Student: A leucine in one of this target's loops meets side chains from both helix 3 and helix 4 of the binder. The target is a cupin from Bacillota, possibly a single domain of the protein, and the binder is a 94-residue minibinder.

Target: MSIEPEVTIARKKDGLRLTSSNDVFVVEPLFQTHGSMEFYRGYIQPLGQYFSEAHQHGVIEYVTVMAGRLTVEVDGNTYHLDEHDSIRFRADRSHKYVNPSETLTILHFVISYNNR

Starting binder: MKSSEELVREIEEILARTGGKNFSPAQIERLYELFDQLMRMEPSPEEIEARLEQLKEIYKKYFGGPGGPRPMMFLNLLIFLLKKVNQNRARRRR

Here is the predicted structure of the unmutated complex.
């Protein structure tokens, strides 16, 4: 029987870094609850962009800009976010992240499963 | 039975045949078996680090980034191995 700790810490120095094939988008998984949610820190290089295929049905994605700026393209619409802005969208469709500036963009994002 | 390198090679062979998606039930079962074998092994600290880096490159090649549909246990395997690397480094420094 597993033990669920009350407190866990994701230390930066001990983290996993996963890089997109074009090296533009880097993610660091912070926390995962199987079948429920995944929580990440992300980095997008200056003027970089990342295309994401649709997630499974019912997935919702929440993104907060921790530093820099972010443009999100989803369902043929474009949404521009400044630092500390947040967006929530249905991620069971393709979407794109764009860093429109010449500085690094830092994000926190959560992928939530089992919505509905 | 197999070396850690051979196990990771078989994982990549399955990913190459499937493109990292649309796995058959038999392929899913085989992936679970390979992951379990890797998690039960006690290779040297250097071997663990090499396999972690190898699996990170496989992830980059076949999954391309976060958040897409993929076997969740691949991410869990990466995290498991990273924890072992971090534990080994901490022991050597203390």
């Amino acid at each position: 029987m597993s033990i669920e700790p009350e407190v866990t810490i994701a230390r930066k120095k001990d983290g996993l870094r996963l890089t997109s094939s074009n090296d533009v988008f880097v993610v660091e998984p912070l926390f995962q609850t199987h079948g429920s949610m995944e929580f990440y820190r992300g980095y997008i290089q200056p003027l970089g962009q990342y295309f994401s295929e649709a997630h499974q049905h019912g997935v919702i994605e929440y993104v907060t800009v921790m530093a820099g700026r972010l443009t999100v393209e989803v369902d043929g619409n474009t949404y521009h976010l400044d630092e500390h802005d947040s967006i929530r969208f249905r991620a069971d469709r393709s979407h794109k992240y764009v860093n429109p500036s010449e500085t690094l963009t830092i994000l926190h994002f959560v992928i939530s499963y089992n919505n509905r | 039975m197999k070396s850690s390198e051979e196990l990771v090679r078989e994982i990549e062979e399955i990913l190459a045949r499937t493109g990292g998606k649309n796995f058959s039930p038999a392929q899913i079962e085989r992936l679970y078996e390979l992951f379990d074998q890797l998690m039960r092994m006690e290779p040297s600290p250097e071997e663990i680090e090499a396999r972690l880096e190898q699996l990170k490159e496989i992830y980059k090649k076949y999954f391309g980034g976060p958040g897409g549909p993929r076997p969740m246990m691949f991410l869990n395997l990466l995290i498991f191995l990273l924890k072992k690397v971090n534990q080994n480094r901490a022991r050597r420094r203390r």

Tutor: That leucine is the target's L16. All the structures and binding effects here come from computation rather than measurement. Each variant is built on and compared with the template, meaning the best design so far.

Student: What does K56->Y do in the binder's helix 3?

Tutor: It is predicted to weaken binding sharply. K56 rests against target L16, and with tyrosine the complex has no reliable placement. A rigid ring may not fit where a flexible lysine does.

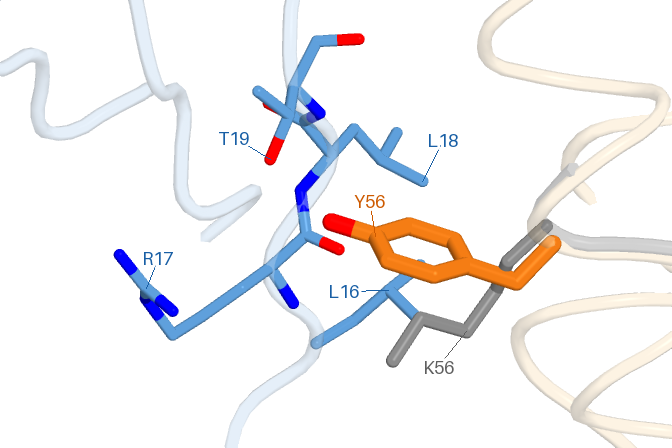
K56->Y overlaid on the template's pose near target L16 and L18, with the old side chain gray, the new one orange and target residues blue. Only one of the repeated predictions is pictured each time, with dashes for its possible hydrogen bonds; the text counts only contacts that most of the models share.

Student: And Y59->Q in helix 3 together with L75->Y in helix 4?

Tutor: Computed binding goes down. Binder Y59 lies against target L18, and binder L75 against target P29 and Q32. The variant's pose is uncertain, and either the lost ring or the added bulk could be responsible.

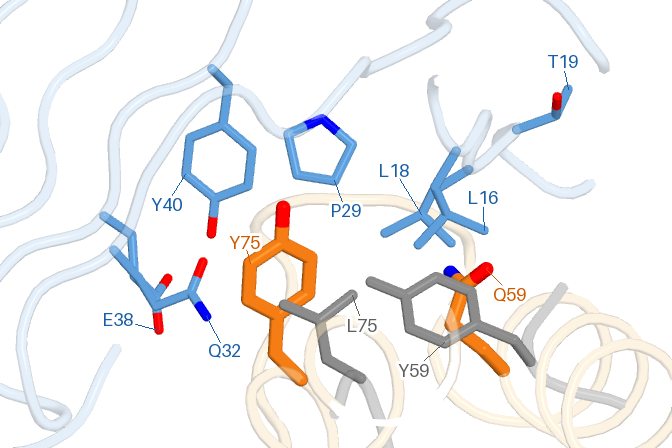
Y59->Q and L75->Y with target L18, P29 and Q32.

Student: What about G67->H, in the loop between those helices?

Tutor: Predicted affinity hardly changes. The glycine's backbone hydrogen bonds to target H55. Histidine instead reaches target F25, Y50, F109 and I111 and hydrogen bonds to E61, H95 and Y97. Meanwhile binder P66 loses target F109, and binder R93 nears the like-charged target K13, so gains and costs may cancel. The template keeps glycine.

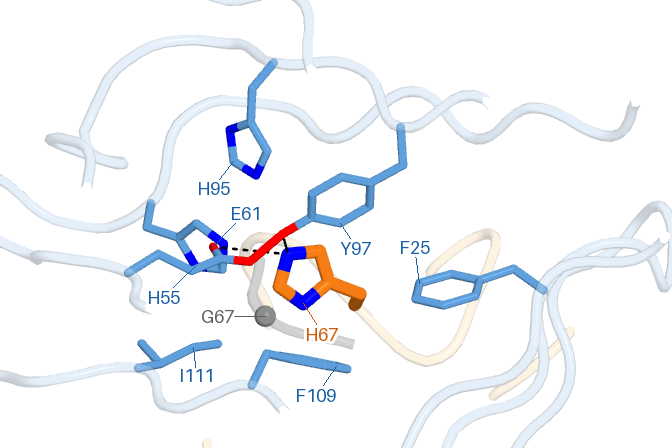
G67->H among target F25, H55, E61, H95 and Y97.

Student: How does reversing a charge in helix 4, R70->E, turn out?

Tutor: It is predicted to boost binding, and this variant becomes the template. R70 has a salt bridge to target E38 and a hydrogen bond to Y40, whereas glutamate has no steady partner. The neighbors rearrange, though: binder P66 trades target F25 for I111, binder G68 gains a backbone hydrogen bond to target Y113, and binder P69 meets target Q56, while G67 loses its bond. Perhaps the reseated loop is worth more than the salt bridge.

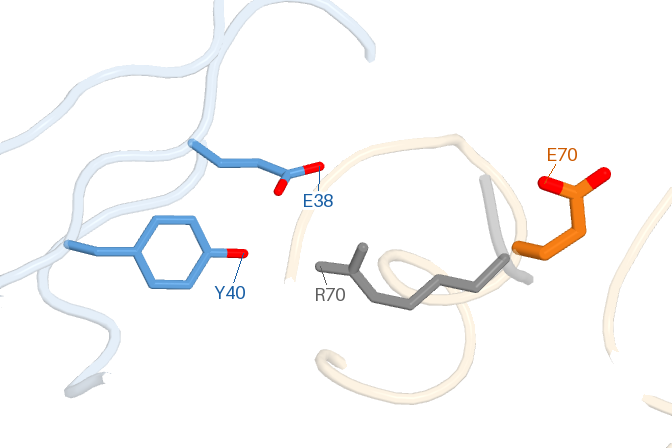
R70->E beside target E38 and Y40.

Student: What comes of A50->R in helix 3?

Tutor: Computed binding stays about level. Neither side chain holds a contact with the target, and alanine remains.

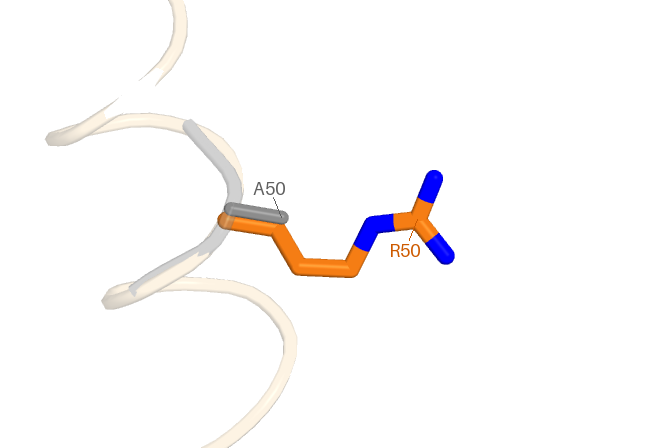
A50->R, with no target residue close enough to draw.

Student: And P66->G in the loop?

Tutor: Predicted affinity decreases steeply. The proline nestles among target V27, Y40, F109 and I111, and without it no dependable pose emerges. Glycine probably both empties this hydrophobic pocket and loosens the loop.

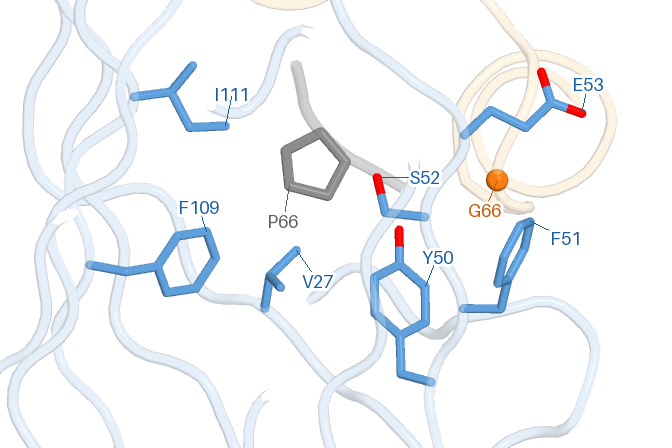
P66->G overlaid on the template's pose near target V27, F109 and I111.

Student: What does L82->F do in helix 4?

Tutor: It is predicted to diminish binding. Leucine contacts target G15 and L16, and phenylalanine adds D14, but binder L78 loses target L16. The larger ring may disturb its neighbor's fit.

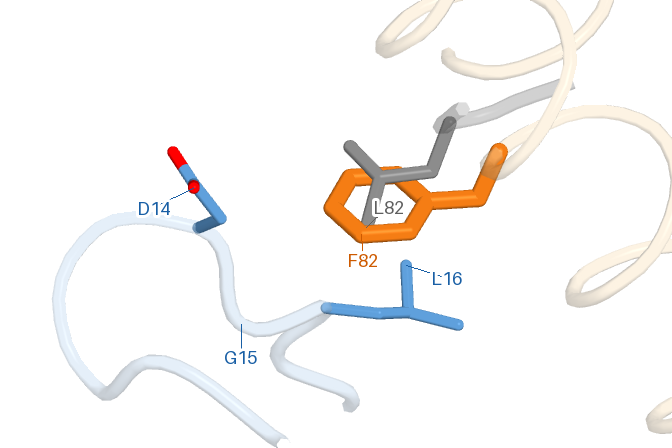
L82->F against target D14, G15 and L16.

Student: How about G67->A in the loop with L78->F in helix 4?

Tutor: Computed binding goes down a long way. In the template, G67 only grazes target E38, H55, I111 and Y113, while L78 sits against target L16 and L18. The variant cannot be placed with confidence. Since histidine was tolerated at 67 in an earlier template, crowding at 78 is plausible, but the effects aren't separated.

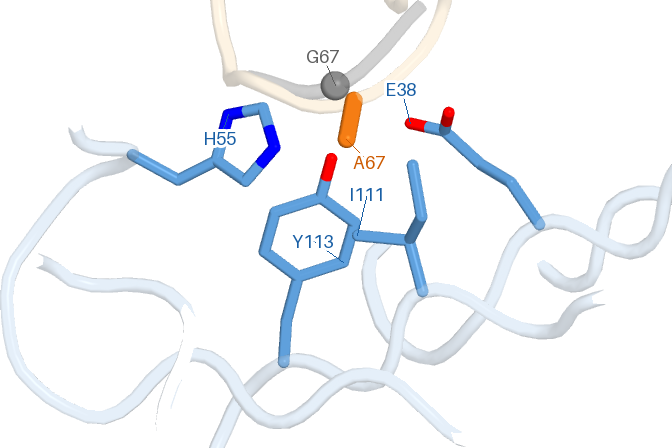
G67->A overlaid on the template's pose near target E38, H55, I111 and Y113.

Student: And N86->Q, farther along helix 4?

Tutor: Predicted affinity decreases. Both amides lie against target D14 and hydrogen bond to its backbone, so the contacts don't explain the difference.

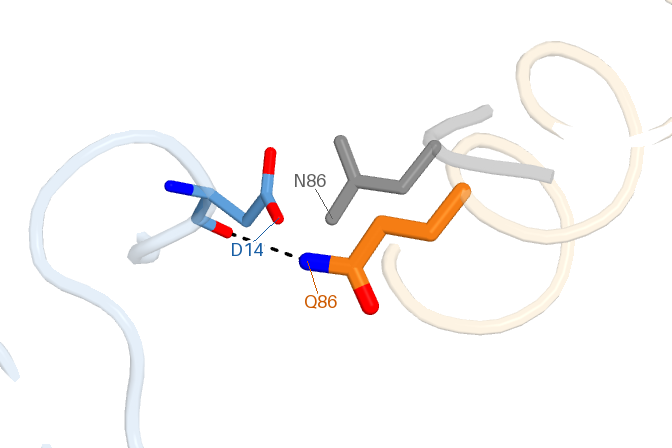
N86->Q beside target D14.

Student: What happens with L78->V?

Tutor: That substitution is predicted to weaken binding. Valine keeps target L16 but loses L18. Binder K60 also leaves target S20 and S21, and binder L75 leaves target Q32. Leucine's extra reach seems to help seat both helices.

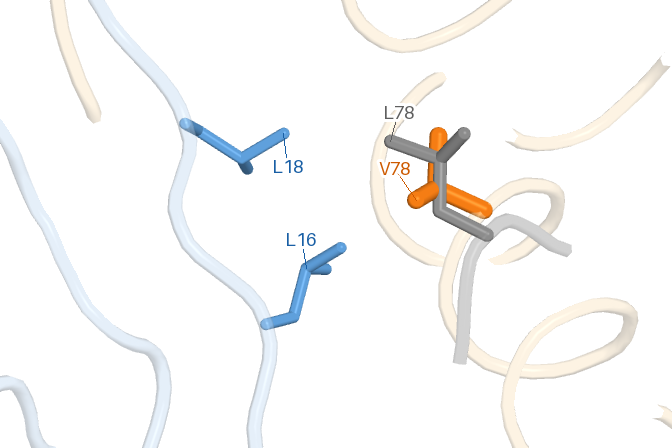
L78->V with target L16 and L18.

Student: And G68->N in the loop?

Tutor: Computed binding goes down. The glycine's backbone hydrogen bond to target Y113 disappears, asparagine merely brushes target Y50, S52, E53 and H55, and binder P66 loses target I111. The loop may need a backbone shape that glycine adopts more easily.

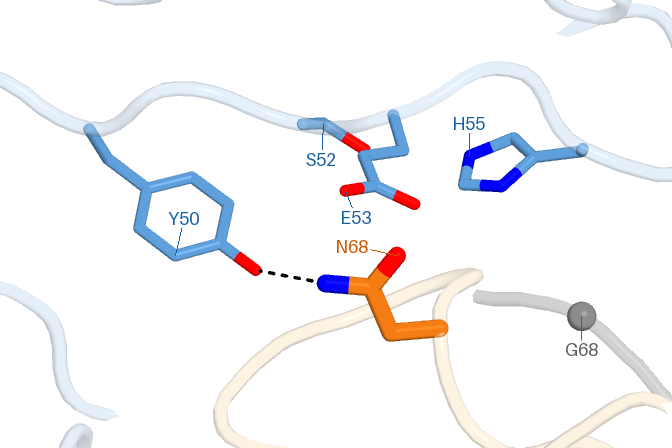
G68->N near target Y50, S52, E53 and H55, with the template binder overlaid on the new pose.

Student: What does Y59->W do in helix 3?

Tutor: Predicted affinity increases, so tryptophan joins the template. Both rings lie against target L18, and no new partner appears. The broader indole may simply cover that leucine better.

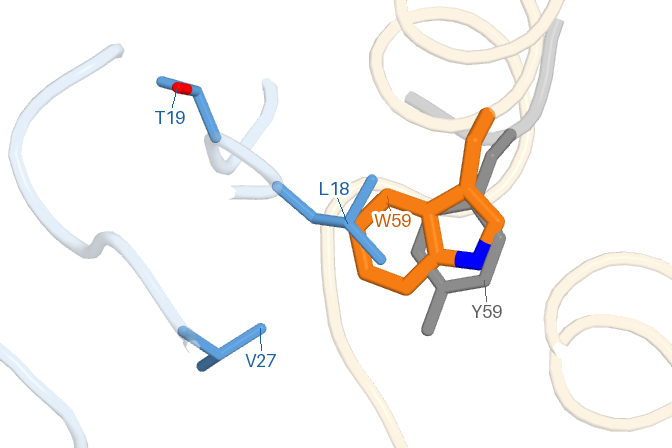
Y59->W near target L18, T19 and V27.

Student: What about P69->E with L75->V, both in helix 4?

Tutor: The pair is predicted to diminish binding greatly. P69 just skims target Q56, while L75 fits against target P29, Q32 and Y40. The variant has no trustworthy pose. Valine could be too short for that patch, and suits helices less well, but this pair alone can't assign the cause.

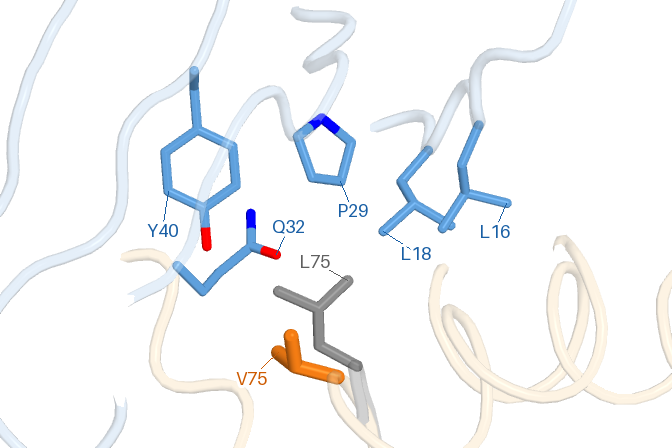
L75->V overlaid on the template's pose near target P29, Q32 and Y40.

Student: And P69->E with L82->N?

Tutor: Together they are predicted to strengthen binding, and both enter the template. E69 settles against target Q56 with a backbone hydrogen bond. N82 gives up leucine's contact with target G15, keeps L16 and hydrogen bonds to the backbone of D14, which suits a short amide. In the binder's loop, G64 gains a backbone bond to target S21, P66 regains target F25, and G67 regains target H55, although binder M72 and L75 lose target Q32 and Y40 respectively. Neither substitution can take sole credit, but the result casts suspicion on L75->V in the previous variant.

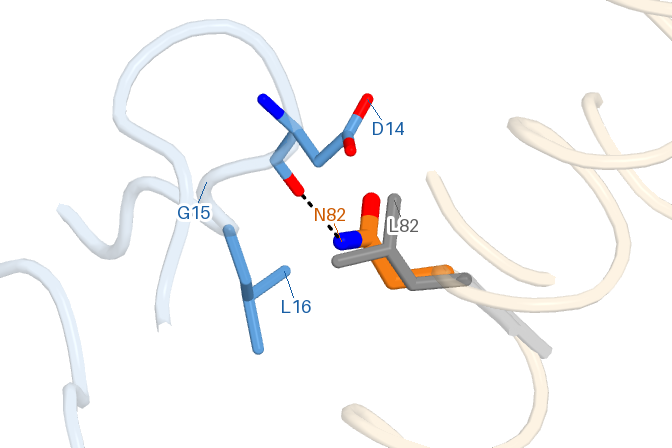
L82->N beside target D14, G15 and L16.

Student: How does M73->I in helix 4 fare?

Tutor: Predicted affinity is essentially unchanged. Either residue only grazes target H34, and methionine stays.

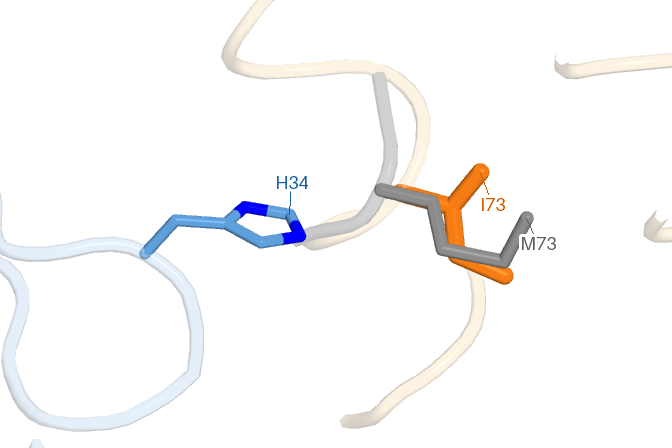
M73->I near target H34.

Student: And L75->Q?

Tutor: Computed binding goes down drastically. Leucine here contacts target P29, Q32 and E38, and with glutamine the pose becomes unreliable. Taken with the tyrosine and valine variants, which each carried another substitution, this suggests a need for a nonpolar side chain of leucine's size and shape.

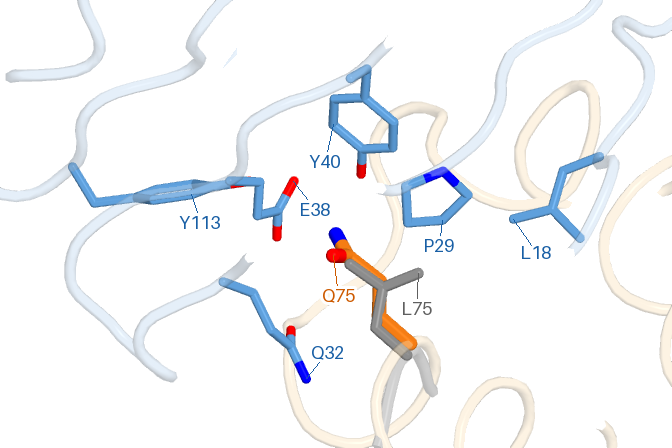
L75->Q overlaid on the template's pose near target P29, Q32 and E38.

Student: What about L52->R in helix 3 with E69->K?

Tutor: They are predicted to weaken binding. Binder residue 52 only skims target L16 either way, but lysine at 69 loses the hydrogen bond and close fit with target Q56. The loop's links to target S21, F25 and H55 go too, though binder L75 regains target Y40. That points toward position 69 without isolating it.

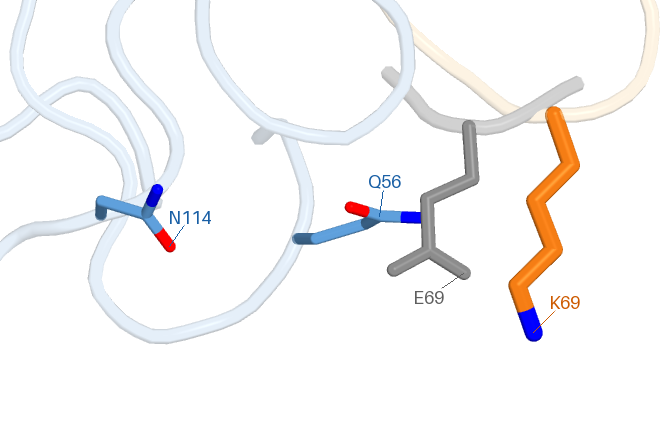
E69->K near target Q56 and N114.

Student: What does K56->Y do on the present template?

Tutor: Predicted affinity again decreases sharply. The lysine now lies across both target L16 and L18, and tyrosine leaves the placement in doubt. Seeing this on two templates supports a poor fit for the ring.

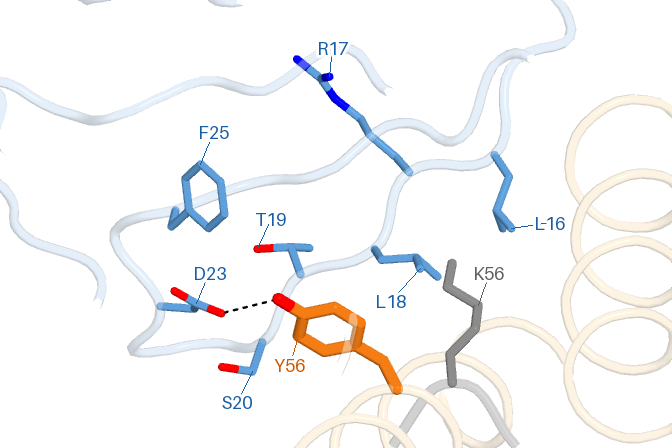
K56->Y with target L16, L18 and D23.

Student: And W59->M with N82->Q?

Tutor: This combination is predicted to diminish binding severely, with no convincing pose. Methionine removes the broad ring from target L18, and glutamine lengthens the amide that bonds to target D14 and touches L16. Either could matter.

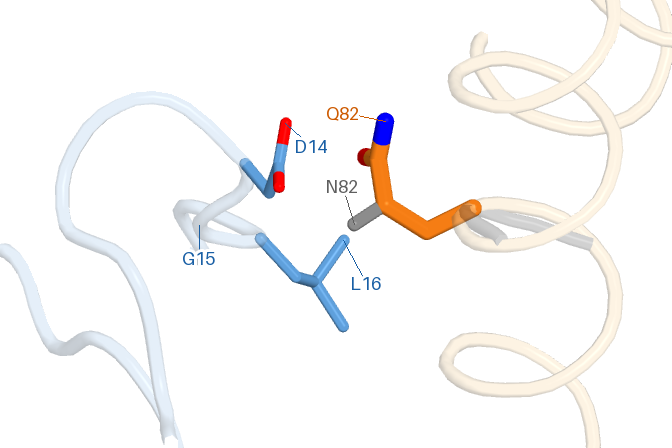
N82->Q overlaid on the template's pose near target D14, G15 and L16.

Student: Which design is best overall?

Tutor: The template carrying Y59->W, P69->E, R70->E and L82->N. Its computed binding is far stronger than the starting design's, and its interface is predicted with confidence.

Final binder: MKSSEELVREIEEILARTGGKNFSPAQIERLYELFDQLMRMEPSPEEIEARLEQLKEIWKKYFGGPGGEEPMMFLNLLIFLNKKVNQNRARRRR

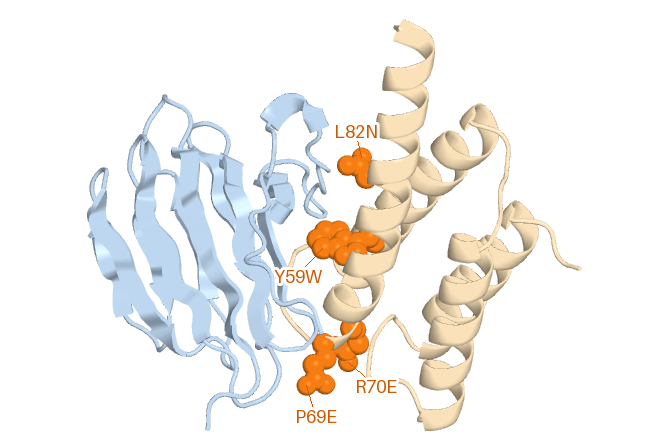
The final complex, with the target pale blue, the binder pale orange and side chains that differ from the start as orange spheres.

Student: So what does this target want from a binder?

Tutor: The predictions favor covering target L16 and L18 with a flexible lysine at binder position 56, a broad aromatic at 59 and leucine at 78. Binder K60 lies alongside, in a salt bridge with target D23. In the loop they favor P66 in the hydrophobic pocket of target F25, V27, F109 and I111, and glycine at 68, whose backbone bonds to target Y113. Position 67 accepts glycine or histidine.

Along helix 4, they favor glutamates at 69 and 70, which hydrogen bond to target Q56 in the final model, leucine at 75 against target P29 and Q32, and asparagines at 82 and 86 for the backbone of target D14. The support for E69 and N82 comes from paired substitutions.

They argue against tyrosine at 56, phenylalanine at 82, glycine at 66, asparagine at 68, a polar residue at 75, a shorter one at 78 and a longer amide at 86. Positions 50 and 73 appear to offer little, and a salt bridge or an extra contact helps only if the surrounding fit is also good.